# Design review: a minibinder for a Bacillales Nudix hydrolase domain-containing protein

Target sequence: MGQIVKQKVLAYITRKNEGKTELLVFSHKDHPQAGLQVPGGGVEDDELLIDALYREIEEETGLKRDELQLQGKLHKQMYYSEDRSKYYERNFFHLALKRPVENEWDYTVESDGKDDGLRFHFEWRPIEEASKLAADMDNAVDWLEQA

Starting binder sequence: SKWIKLSLSLAKKNMSKKDYKSIEKVILKMVGKPYDEIAKYIDSSNISDNAKKEGKKYLNEGWLAQFPQ

All structures and outcomes here were computed rather than measured, with each effect judged by comparing predicted interfaces.

## Binder helix 4 and the target surface around L48 and I50

The first step, W63I, scored far below the starting design. In the binder's fourth helix, W63 had rested against target I50, L70, G72 and F93. With isoleucine there, the binder could not be placed reliably. A smaller, branched side chain probably could not span this largely nonpolar patch as the broad indole ring did, and tryptophan stayed.

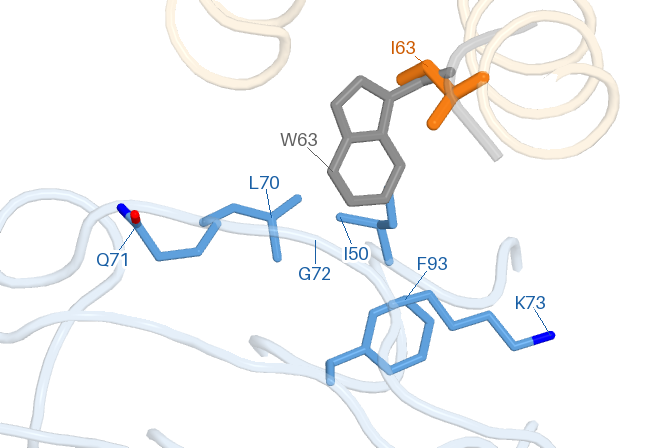
W63I overlaid on the earlier pose near target I50, L70, G72 and F93, with the old side chain gray, the new one orange and target residues blue. Dashes in these pictures mark polar contacts in a single prediction; the discussion ignores those that don't recur across predictions.

K57W ranked worse than the starting design. Tryptophan lay against target L48, as lysine had, but binder N60 lost its contact with target I50. The larger ring found no additional partner and was not kept.

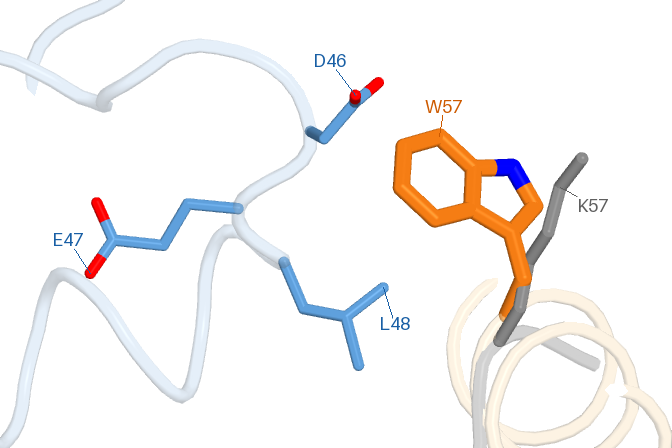
K57W beside target D46, E47 and L48.

K57V also came out behind the start in the prediction. Contact with target L48 again survived, while binder N60 again parted from target I50. Since large and small hydrophobic residues fared alike, lysine's flexibility, or its charge near the target's acidic D46 and E47, may have mattered more than size.

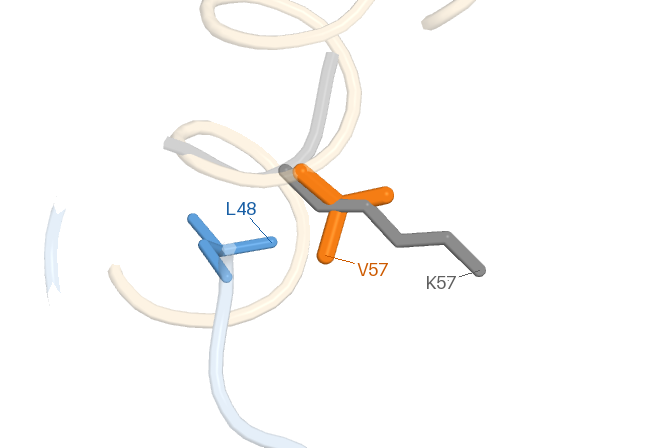
K57V next to target L48.

N60E scored above the starting design and became the current lead. Asparagine had touched target L48 and I50. Glutamate kept both, added L49, and formed hydrogen bonds to the backbone of L49 and I50. These residues begin a target helix, where exposed backbone NH groups suit a negative charge, so the longer side chain plausibly capped that helix.

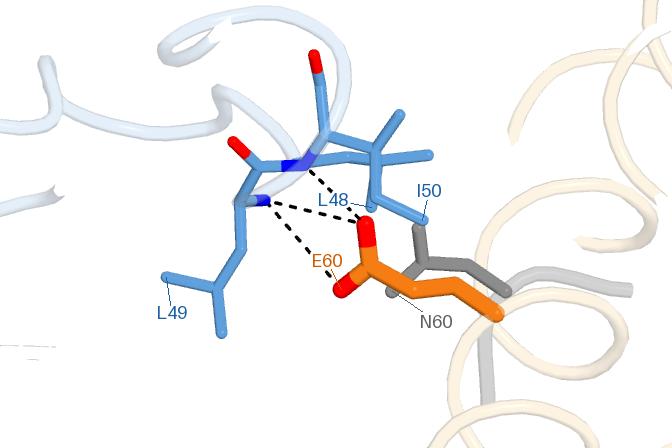
N60E with target L48, L49 and I50.

## Helices 2 and 4 behind the contact face

L28K was predicted to be helpful and joined N60E in the current lead. Neither leucine nor lysine at this helix 2 position made lasting contact with the target, so the contacts did not explain the gain.

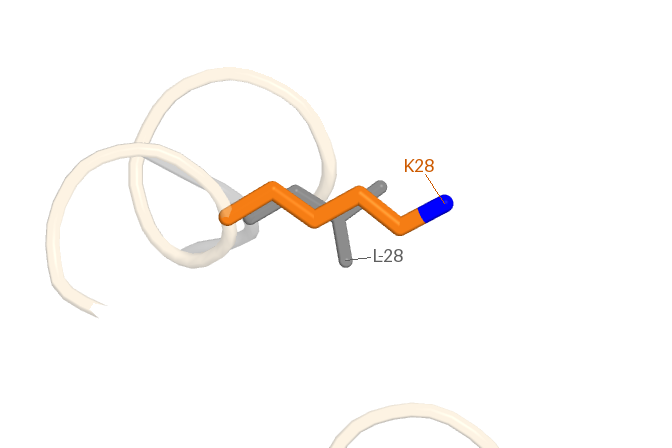
L28K, with no target residue near enough to draw.

E54I ranked about level with the current lead and was left out. This binder position lay in helix 4 but engaged the target with neither side chain, which may be why losing its charge mattered little.

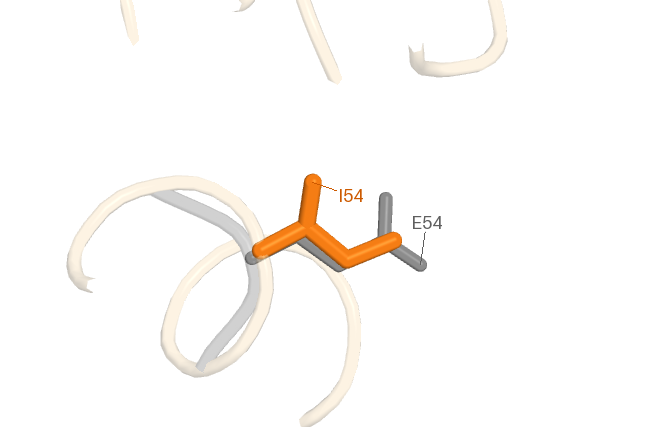
E54I, shown without target residues because none lay close.

The pair I23F+V26A left the prediction essentially unchanged. Both helix 2 positions stayed clear of the target. A salt bridge appeared elsewhere, between binder K56 and target D51, but brought no evident benefit, and the pair was dropped.

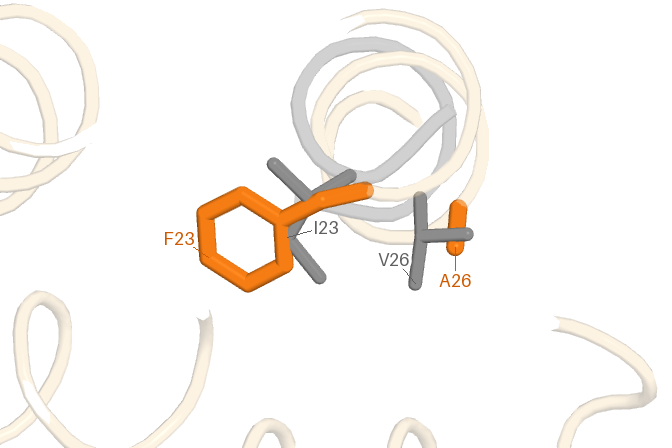
I23F+V26A, with no target residue in drawing range.

G55A was predicted to be harmless, though no improvement on the current lead. Alanine generally favors a helix more than glycine does, but neither held a target contact at this helix 4 site. Glycine remained.

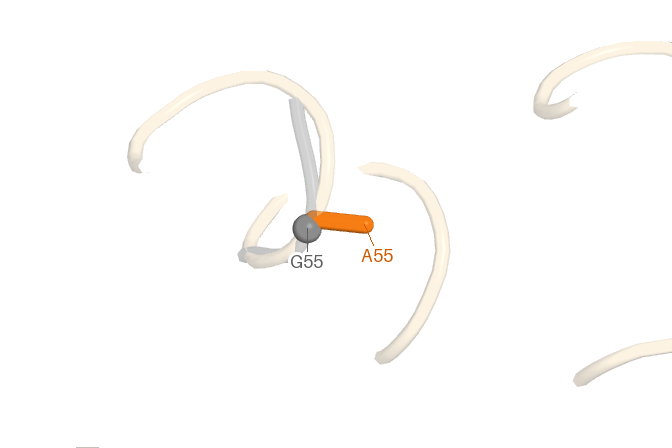
G55A, with no target residue close by.

On its own, I23F scored about the same as the current lead and was not adopted. Phenylalanine, like isoleucine, had no persistent partner on the target. The larger ring was thus tolerated with or without V26A.

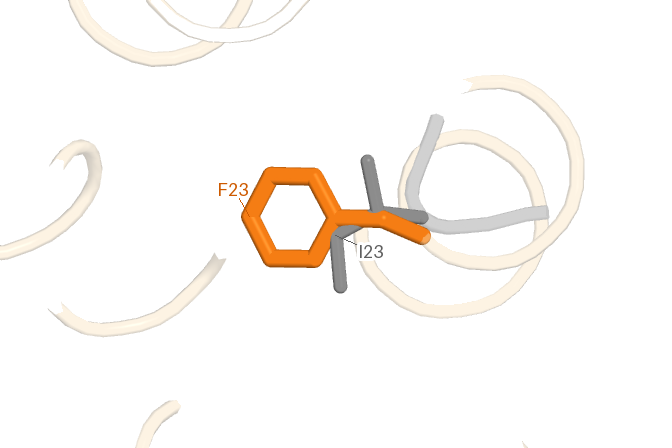
I23F, too far from the target for any of its residues to appear.

## The binder's loops and neighboring helices

F67P was predicted to be severely damaging. From the binder's C-terminal loop, F67 had lain across target strand residues G72 and K73, and proline kept neither contact. The tail found alternatives, with binder P68 against target W143 and a backbone hydrogen bond between binder Q69 and target K73. These apparently could not replace an aromatic ring lying flat on the strand, and proline's rigidity may have added to the cost.

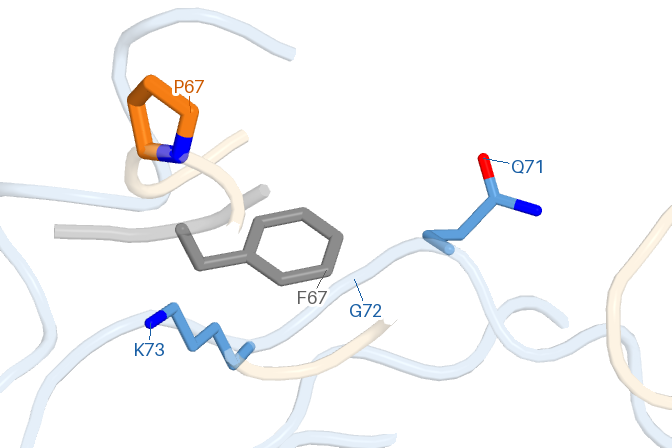
F67P opposite target Q71, G72 and K73.

S16N+P34D came out ahead in the prediction, and both loop substitutions entered the current lead. Binder position 16 remained out of contact. At position 34, where proline had no regular partner, aspartate formed a hydrogen bond with target Q69. That bond was a plausible contributor, but neither substitution was tried alone, so the gain belonged to the pair.

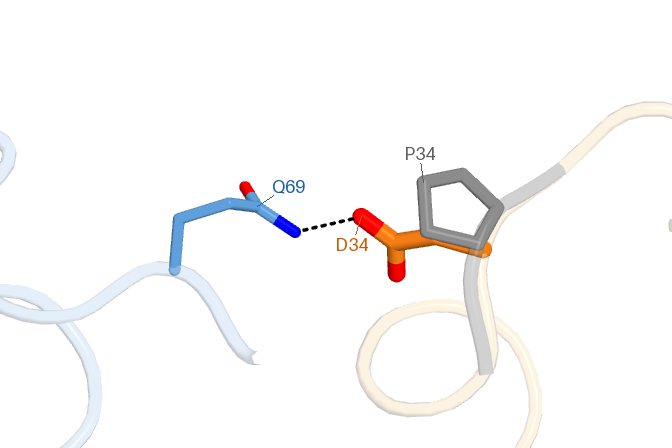
P34D beside target Q69.

K17E made no appreciable difference to the ranking and was not retained. Neither residue engaged the target from this helix 2 position, consistent with the charge reversal being tolerated.

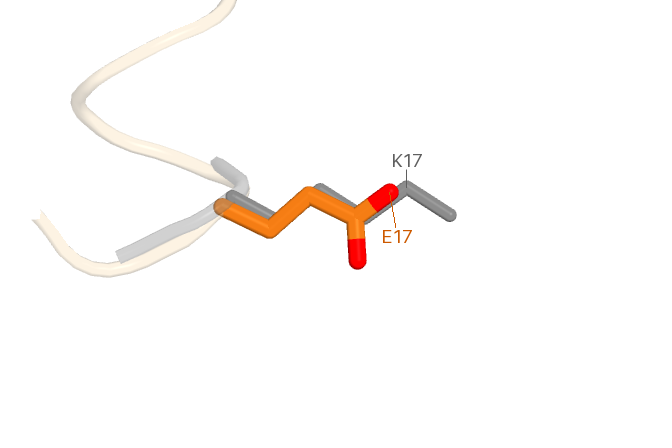
K17E, with no target residue near enough to show.

D36V+Q69Y ranked far worse than the current lead. Binder D36, in helix 3, had leaned on target Y54, hydrogen-bonded to it, and formed a salt bridge with target R65. The binder's terminal Q69 had only grazed target K73 and K76. The variant had no dependable placement from which to read new contacts. Losing the aspartate's polar interactions seemed the likelier cause, although the step did not separate the two substitutions.

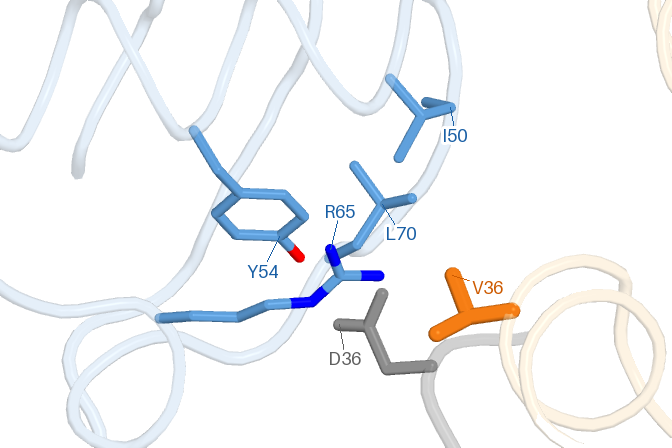
D36V among target I50, Y54, R65 and L70.

## The contact face of helix 4

E60L+F67W scored far below the current lead. Leucine still touched target L48, L49 and I50, but could not make glutamate's hydrogen bonds to the backbone. Tryptophan covered target G72 and K73 as phenylalanine had, and binder K57 gained contact with target L48. The missing hydrogen bonds offered one explanation, though the bulkier ring at position 67 could also have contributed.

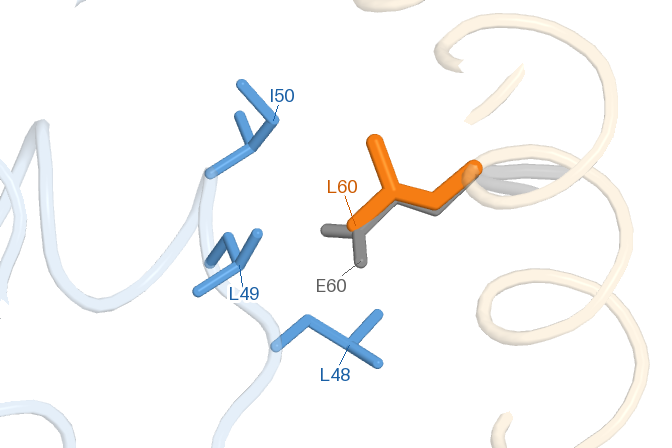
E60L against target L48, L49 and I50.

E60G came out far behind the current lead in the prediction. Glycine gave up both the packing against target L48, L49 and I50 and the backbone hydrogen bonds, and may also have loosened helix 4. A change at this binder position alone was therefore enough for a large predicted loss.

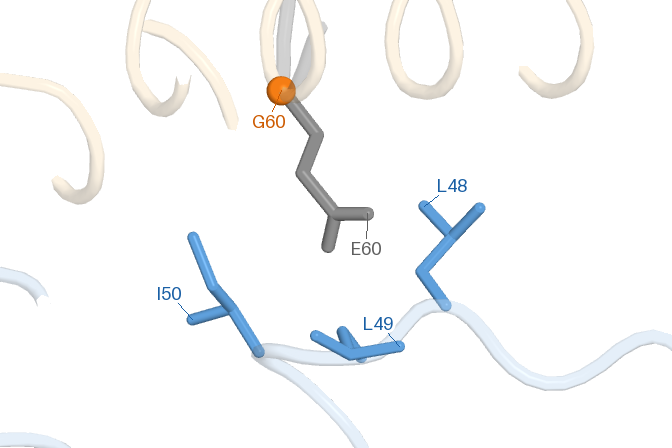
E60G facing target L48, L49 and I50.

D34N+K56R was predicted to be tolerated, with no net gain, so the current lead stood. Asparagine merely brushed target Q69, where aspartate had made a hydrogen bond. Binder K56 had only skimmed target L48 and D51, whereas arginine formed a salt bridge with D51 but also approached the positively charged target R65. Gains and losses may have cancelled, or each may have been small.

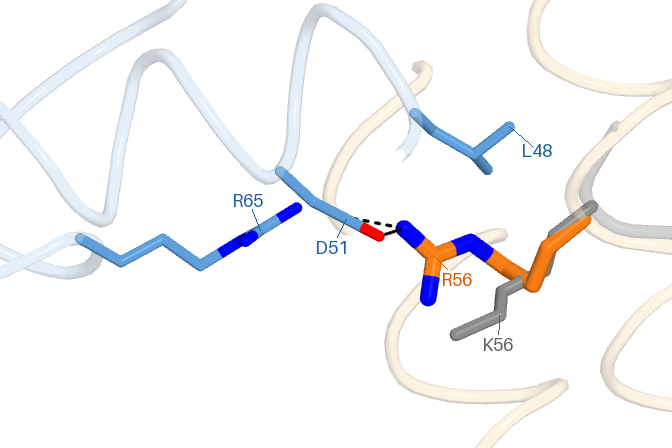
K56R near target L48, D51 and R65.

K53R scored on a par with the current lead and was not carried forward. Lysine had formed a salt bridge with target D46, while arginine held no stable contact. That particular bridge therefore seemed to contribute little.

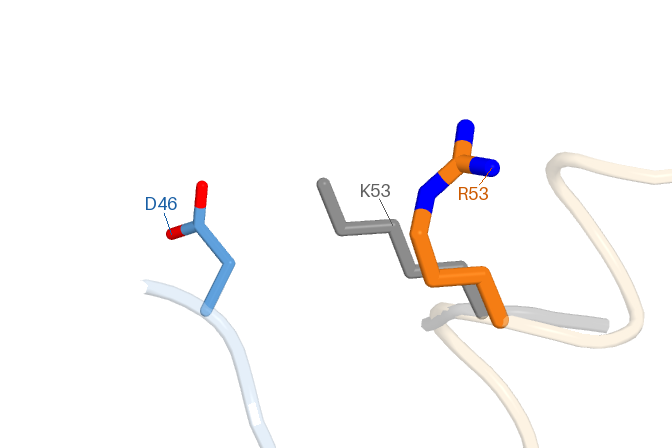
K53R with target D46.

L64G was predicted to be harmful. Leucine had nestled against target K73 and F93, and glycine reached neither. New packing of binder K53 against target D46, and of binder W63 against target K73, did not compensate. Lost nonpolar contact was a likely cause, perhaps along with glycine's poor fit in a helix.

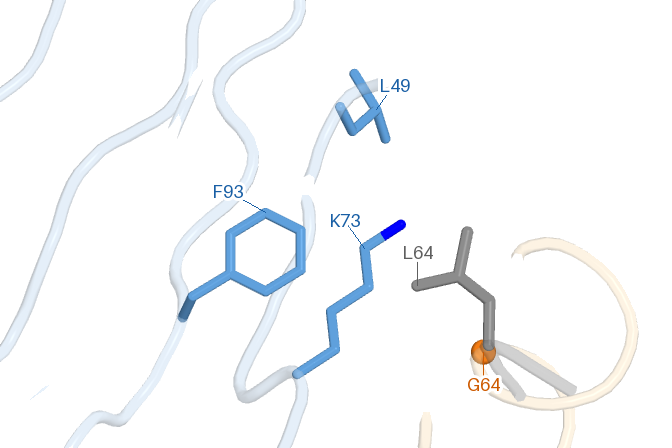
L64G near target L49, K73 and F93.

E60M ranked worse than the current lead. Methionine preserved the contacts with target L48, L49 and I50, and binder K57 picked up target L48, but the backbone hydrogen bonds disappeared. Together with the results for asparagine, leucine and glycine, this suggested that position 60 needed a hydrogen-bond acceptor with enough reach, as well as packing.

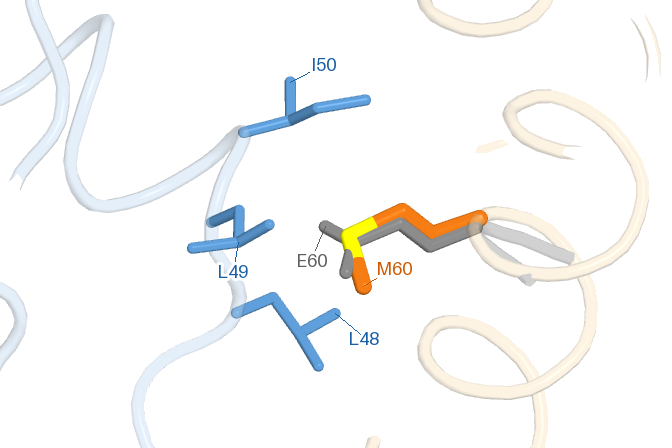
E60M alongside target L48, L49 and I50.

## The interface as a whole

The best design carried S16N+L28K+P34D+N60E. It ranked far better than the start, and its interface was predicted with confidence.

Final binder sequence: SKWIKLSLSLAKKNMNKKDYKSIEKVIKKMVGKDYDEIAKYIDSSNISDNAKKEGKKYLEEGWLAQFPQ

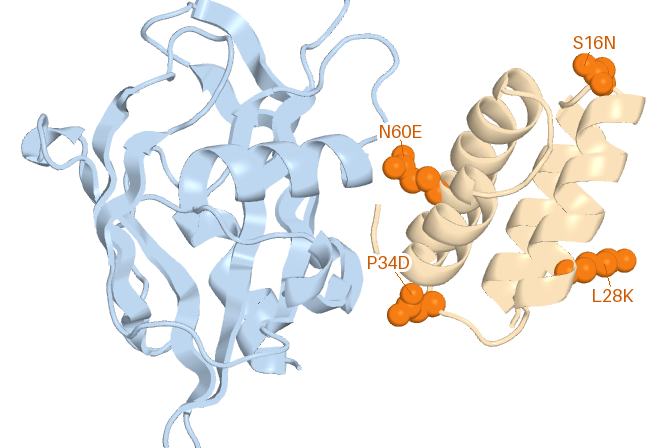
The final complex, with the target pale blue, the binder pale orange and side chains that differ from the start as orange spheres.

The predictions favored large nonpolar side chains on binder helix 4 and the loop after it: W63 across target I50, L70, G72 and F93, L64 against target K73 and F93, and F67 over target G72 and K73. Binder Y35 also rested on target I50, but was never varied.

Around that patch, they favored well-placed carboxylates. The clearest case was binder E60, which reached the backbone of target L49 and I50. Binder D36, paired with target Y54 and R65, also looked worth keeping, although that evidence came from a double substitution. The links from binder D34 to target Q69 and from binder K53 to target D46 appeared more dispensable. Most changes away from the contact face were neutral, with L28K an unexplained gain.

The predictions argued against isoleucine at binder position 63, glycine at 60 or 64, and proline at 67. They also disfavored hydrophobic replacements for K57, tested only in the starting design, and for E60, even when those replacements still touched the same target residues.